Biochemist: The target is the UPF0292 protein MA_4098 from Methanosarcina acetivorans: MTDIEIYRKRLERIEELLLELSEYSKKGAVIIVEGKRDILSMKRLGIDGNFELATRHSLFNFSERIAKLGCEVIILTDWDRRGDILATKLSEYFGNFGIKPELQIRNKLRLITQKEIKDVESLYTYVSKLRSKTGVSFDQEDNI

The starting design is a 68-residue minibinder: QKEKPKKLYKKFEKLLNRKIEDLKKKGSSKKAIRKAKIIRLRLRFIYNSGKDSPDFKKMVENLIKSLQ

The predicted pose of the binder on its target:
Amino acid sequence: MTDIEIYRKRLERIEELLLELSEYSKKGAVIIVEGKRDILSMKRLGIDGNFELATRHSLFNFSERIAKLGCEVIILTDWDRRGDILATKLSEYFGNFGIKPELQIRNKLRLITQKEIKDVESLYTYVSKLRSKTGVSFDQEDNI
Amino acid sequence: QKEKPKKLYKKFEKLLNRKIEDLKKKGSSKKAIRKAKIIRLRLRFIYNSGKDSPDFKKMVENLIKSLQ
């Protein structure tokens, strides 16, 4: 298999996950990320939604507020050490509130990308790079 | 006459929504429906990140050609 074919398959897998995230968002799910740059990355990828910023300060109170919204909850924290800890704690707190958060999108993104990126902020740039390398670029001469 | 980026986006979003519904009505494969949905997601990507580019219309047109 050529390197281009490997990158194309990786891009396809990531785009399928982004579509899943978009479908959840259209149904009113809350997407939990760590920072404003993560929100910007997701919006640039075409995902408009109800983003909430997880804070390490008062994470229990944050989780209680989100639980009261009555929406599906997607945990999309970074997959570095700190983001893994946040994902674990959020999952525990939501479990205490009787909510099963969606974690598989994050876990699959981690598996696909962890050798090259470890955060949600970098997803936009990484997907743009894959599209360029595989000939799925939307502009020819604009590299921002 | 040059359309505003928002109007061009809305026009092709409606076209893609209609295409997706037509594919569902025909009983097209899940793969074909997903491909169309991914192209719609890419349209949002172009709008959200490139609407101010002088090449915006060209980017949208190139994307729509990929429905073939």

How does it sit on the target?

Structural biologist: Every structure and effect on binding here comes from computation, not from experiment. The binder's second helix makes most of the contacts. Its Lys37, Ile38 and Leu41 cover the area around target Leu18 and Leu19, while Arg34, Arg40 and Arg42 form salt bridges with target Glu16, Glu23 and Glu15, respectively. Binder Phe45 lies among target Arg44, Leu45, Tyr124, Arg131 and Phe138. That Phe138 also meets binder Ile46 and, from the third helix, Met59 and Leu63.

Biochemist: Call the best design so far the template, with each mutation made on that binder. What does Phe45→Asp do?

Structural biologist: It ranks far lower, and the template stays. No reliable pose emerges, so I can only infer that aspartate is too short to replace the ring's packing or compensate for burying a charge.

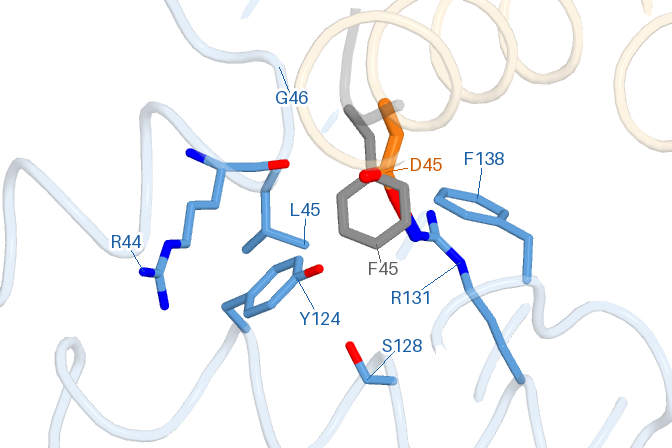
Phe45→Asp, with the old side chain gray, the new one orange and target residues, including Leu45, Tyr124, Arg131 and Phe138, blue. Each close-up shows one of several predicted models, with close polar atoms joined by dashes; only those that persist from model to model count as bonds in the text.

Biochemist: What about Ile38→Leu?

Structural biologist: That is predicted to weaken binding. Leucine touches target Glu15 and Leu19 just as isoleucine does, but binder Phe45 loses target Phe138. Isoleucine's branching may seat the helix better, so it stays.

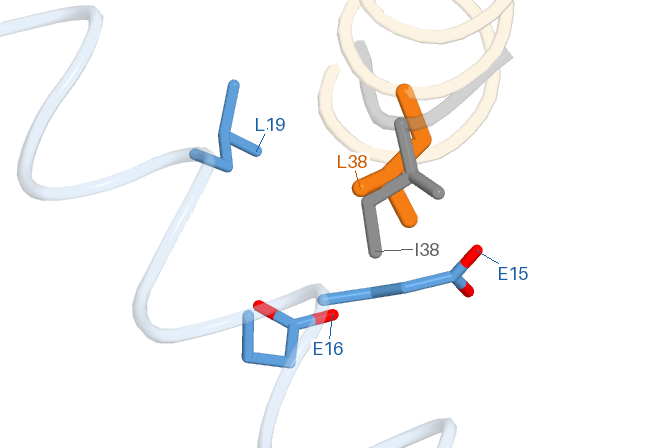
Ile38→Leu beside target Glu15, Glu16 and Leu19.

Biochemist: And Arg44→Leu in the binder?

Structural biologist: It is predicted to destabilize the complex and is dropped. Leucine still rests against target Gly46 but cannot make arginine's hydrogen bond to target Ser22, and the second helix loses its packing against target Phe138. This position seems to suit a long, polar side chain.

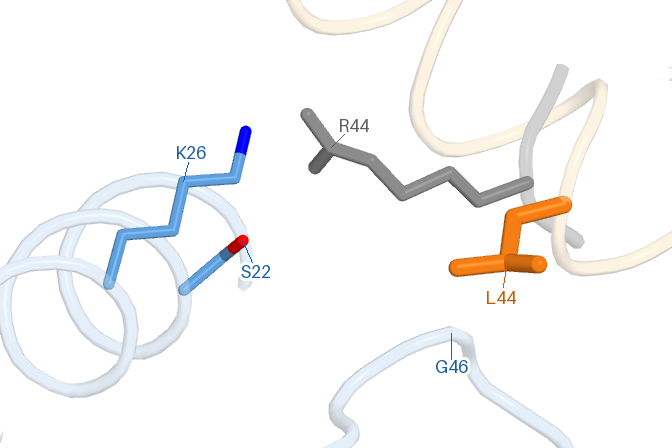
Arg44→Leu with target Ser22, Lys26 and Gly46.

Biochemist: How do Lys37→Phe and Arg44→Tyr fare together?

Structural biologist: That design is far less likely to bind, by the model. The original residues lie against target Leu19 and Gly46, respectively. Rigid rings may fit poorly there, but without a trustworthy pose I cannot describe new contacts, and neither mutation can be blamed alone.

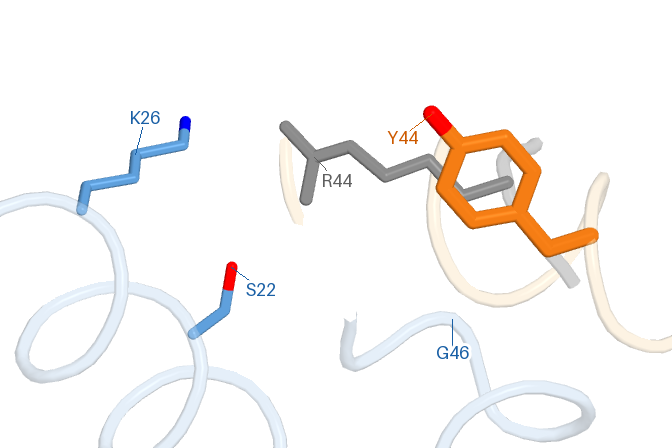
Arg44→Tyr near target Ser22, Lys26 and Gly46.

Biochemist: What about Ser49→Met with Phe56→Leu?

Structural biologist: The pair probably ranks lower, so neither is kept. Methionine touches target Tyr124 as serine does, and position 56, in the third helix, has no steady target contact either way. Binder Arg42 loses target Phe138, but other contacts form, leaving the cause unclear.

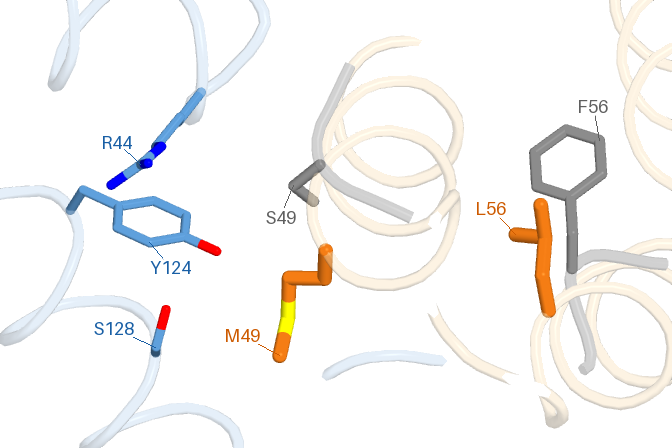
Ser49→Met and Phe56→Leu, with target Arg44, Tyr124 and Ser128.

Biochemist: And Arg42→Asn?

Structural biologist: This is predicted to strengthen binding, and it becomes the template. Arginine pairs with target Glu15 and lies against Phe138, but also brings its positive charge close to target Arg131. Asparagine hydrogen-bonds to both Glu15 and Arg131. A neutral amide, able to donate and accept hydrogen bonds, plausibly suits a spot between opposite charges.

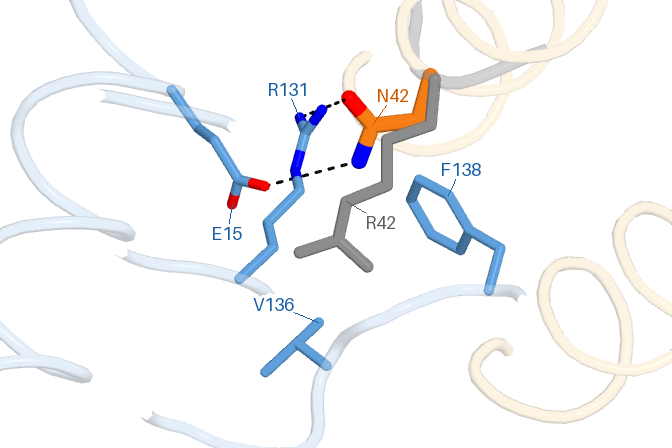
Arg42→Asn among target Glu15, Arg131, Val136 and Phe138.

Biochemist: What does Arg44→Lys do on that template?

Structural biologist: It ranks slightly higher and is carried forward. In this background arginine only rests against target Gly46. Lysine keeps that contact and adds a salt bridge to target Asp48, which may account for the small gain.

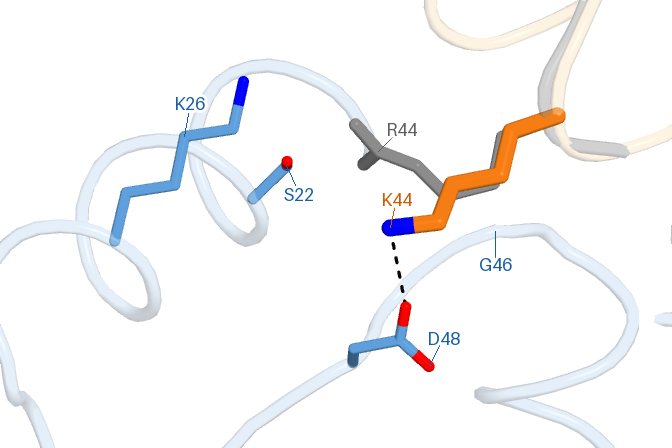
Arg44→Lys with target Ser22, Lys26, Gly46 and Asp48.

Biochemist: How about Asn62→Glu, in the third helix?

Structural biologist: Predicted binding is essentially unchanged, so the template stands. Asparagine has no steady partner here, and glutamate only grazes target Gln140, apparently too lightly to matter.

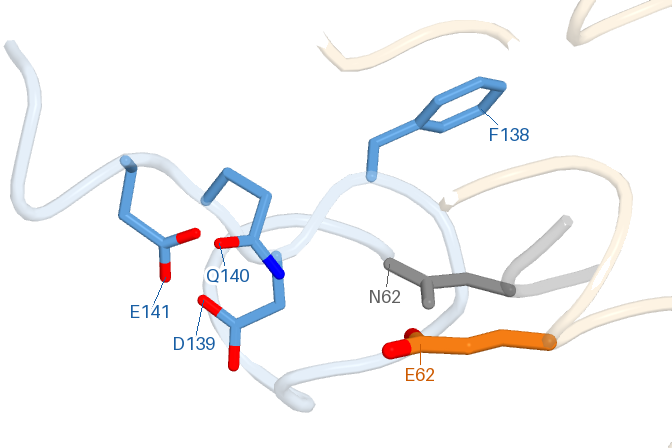
Asn62→Glu near target Phe138, Asp139, Gln140 and Glu141.

Biochemist: And Lys58→Tyr with Lys65→Arg, in the same helix?

Structural biologist: That design is probably less likely to bind, by the model, and is set aside. Neither position holds the target before or after, yet the pose shifts. Binder Lys35 gains a salt bridge to target Asp139, while binder Ile46 and Met59 let go of target Phe138. The lost packing may outweigh the gain.

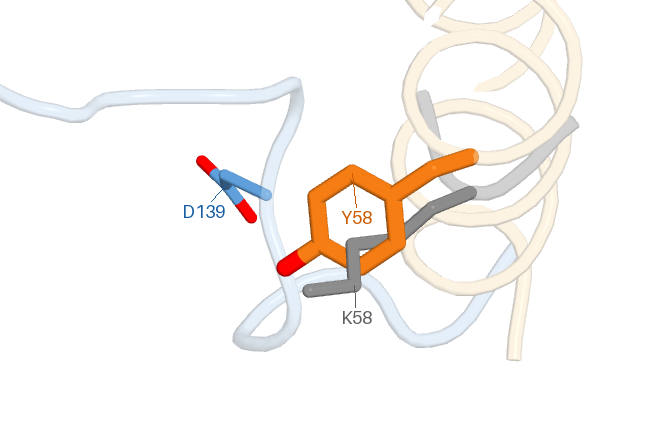
Lys58→Tyr with target Asp139.

Biochemist: What happens with Met59→Trp?

Structural biologist: It ranks about the same, and methionine stays. Tryptophan preserves the packing against target Phe138 and Asp139, adding hydrogen bonds to Asp139 and the Phe138 backbone. The contacts don't explain why those additions bring no benefit.

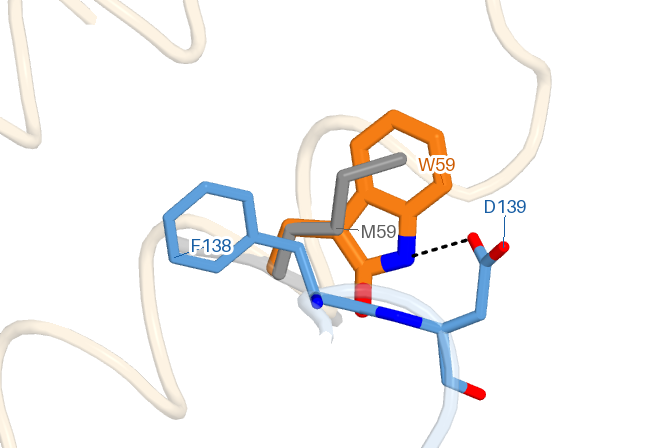
Met59→Trp beside target Phe138 and Asp139.

Biochemist: And Lys26→Ser, in the binder's first helix?

Structural biologist: The predicted stability of the complex hardly moves, so the template is unchanged. Some contacts rearrange elsewhere, but neither lysine nor serine steadily touches the target.

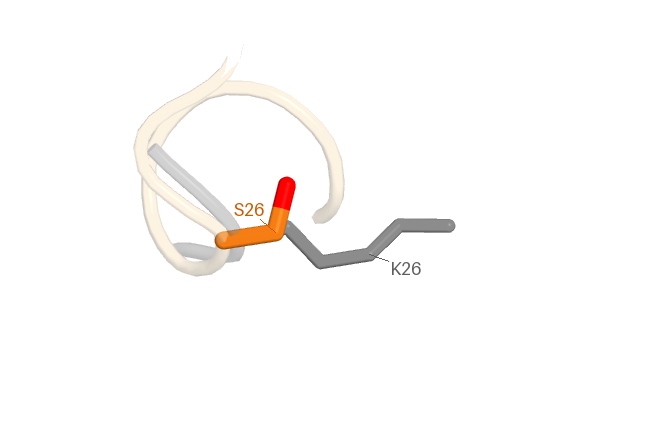
Lys26→Ser, with no target residue close enough to draw.

Biochemist: What does Ser66→Ile do?

Structural biologist: It is predicted to weaken binding and is not kept. Serine, near the end of the third helix, has no lasting contact, whereas isoleucine reaches target Val136. Binder Lys58 also gains a salt bridge to target Glu141, so the contacts leave this result unexplained.

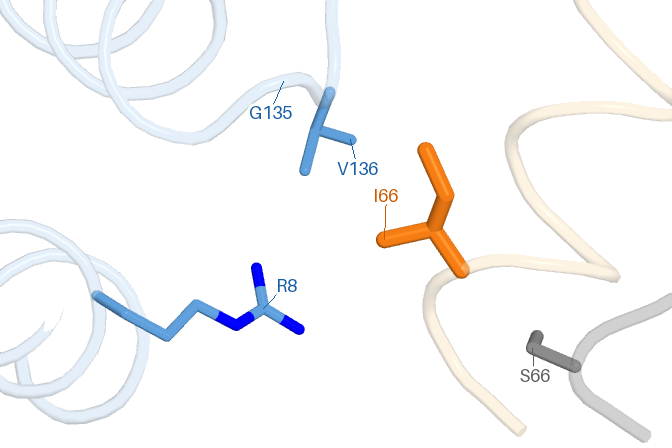
Ser66→Ile near target Arg8, Gly135 and Val136, with the old binder laid onto the new pose.

Biochemist: How about Ile38→Phe?

Structural biologist: That is predicted to destabilize the complex greatly. The template's isoleucine fits against target Glu15, Glu16 and Leu19, while the phenylalanine design cannot be placed reliably. Together with the leucine result, this suggests that shape matters here as well as hydrophobicity.

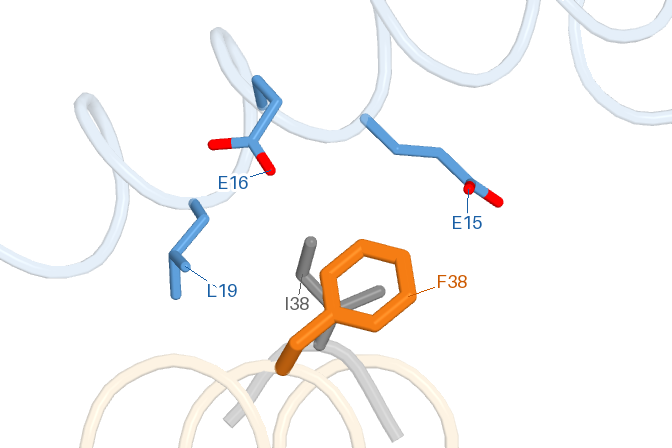
Ile38→Phe beside target Glu15, Glu16 and Leu19.

Biochemist: And Asn48→Glu?

Structural biologist: It is about as likely to bind, by the model, so asparagine remains. A hydrogen bond to the backbone of target Lys43 gives way to packing against target Lys43 and Arg44. The new negative charge also sits near target Asp48, so gains and costs may cancel.

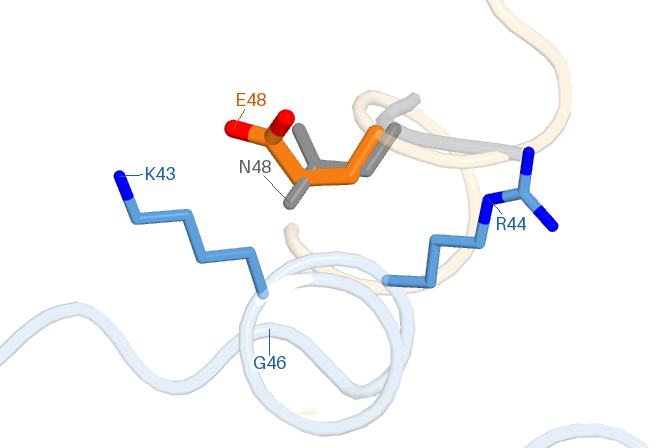
Asn48→Glu with target Lys43, Arg44 and Gly46.

Biochemist: What about Arg34→Leu with Phe45→Glu?

Structural biologist: The pair is predicted to stabilize the complex, and both enter the template. Arg34, which by now leans on target Leu19, gives way to a leucine against target Glu16. Glu45 retains the ring's contacts with target Leu45, Tyr124 and Phe138 and forms a salt bridge with target Arg131, although binder Asn42 loses its hydrogen bonds.

Glutamate is one methylene longer than aspartate, which might let it both pack and reach the charge. But aspartate appears in a different background, and this design cannot divide the credit between its mutations.

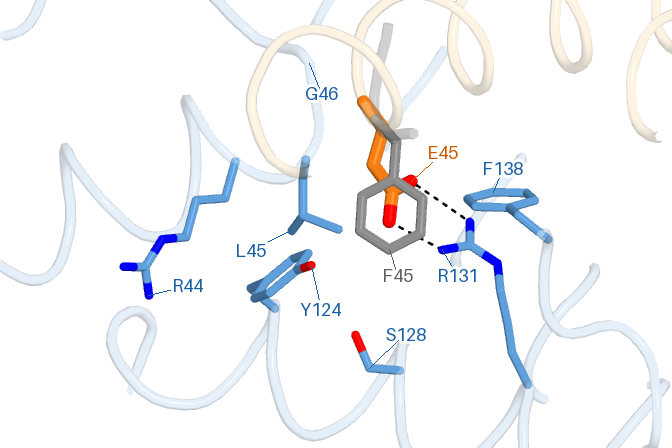
Phe45→Glu among target Leu45, Tyr124, Arg131 and Phe138.

Biochemist: What does Asp55→Ser do, in the loop before the third helix?

Structural biologist: It ranks about level with the template and is not adopted. Serine removes a negative charge near target Asp139 but finds no partner of its own. Binder Lys58 gains a salt bridge to target Glu141 while binder Ser49 loses its contacts, perhaps an even trade.

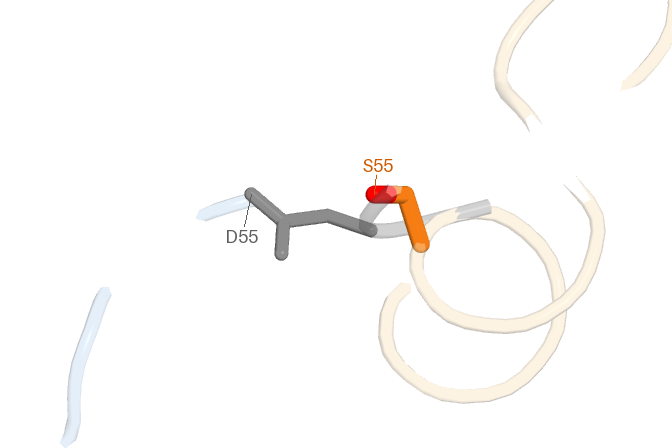
Asp55→Ser, with no target residue near enough to show.

Biochemist: And Glu45→Phe together with Asp55→Ser?

Structural biologist: That is predicted to weaken binding greatly, so the template holds. The ring settles among target Arg44, Leu45, Tyr124, Arg131 and Phe138, and binder Asn42 regains its hydrogen bonds, but the salt bridge to Arg131 is gone. Ser55 only brushes target Asp139 and Glu141. Since Asp55→Ser alone changes little, the loss points to position 45, and plausibly to that salt bridge.

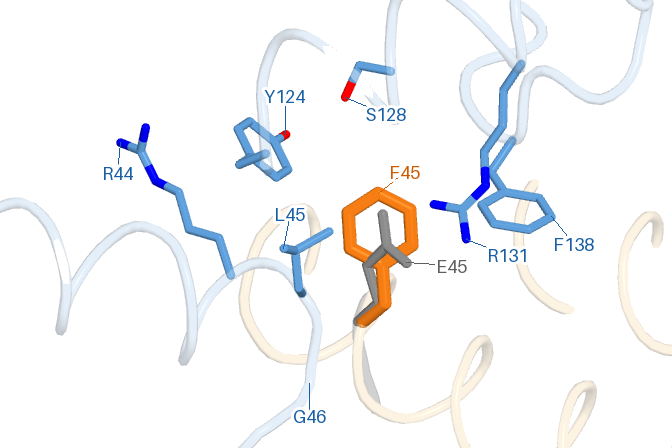
Glu45→Phe among target Arg44, Leu45, Tyr124, Arg131 and Phe138.

Biochemist: Which design comes out best overall?

Structural biologist: The one carrying Arg34→Leu, Arg42→Asn, Arg44→Lys and Phe45→Glu. It ranks far higher than the start, and its interface is predicted with confidence. Its sequence is: QKEKPKKLYKKFEKLLNRKIEDLKKKGSSKKAILKAKIIRLNLKEIYNSGKDSPDFKKMVENLIKSLQ

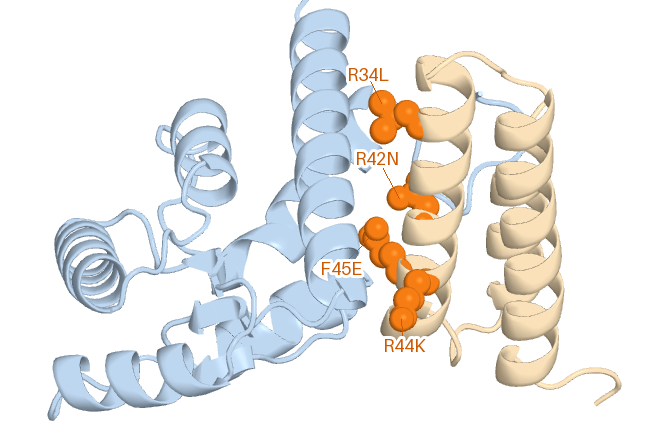
The whole final complex, with the target pale blue, the binder pale orange and the side chains that differ from the start as orange spheres.

Biochemist: So what does this target want from a binder?

Structural biologist: The predictions favor a helix that combines close hydrophobic packing with well-placed charges. Binder Ile38 and Leu41 cover the patch around target Leu19, with isoleucine preferred at 38. Leu34 sits alongside, though its own contribution is unresolved. Near target Arg131, the preference is for neutral asparagine at binder position 42 and glutamate at 45. Lysine at 44, reaching target Asp48, adds a little. Target Phe138 stays covered by binder Asn42, Glu45, Ile46 and Met59.

The predictions argue against leucine or phenylalanine at binder position 38, arginine at 42, leucine at 44, and aromatic rings at 37 and 44 together. Aspartate at 45 fares badly, at least in the starting background. None of the mutations outside the second helix brings a predicted gain, even when it adds contacts.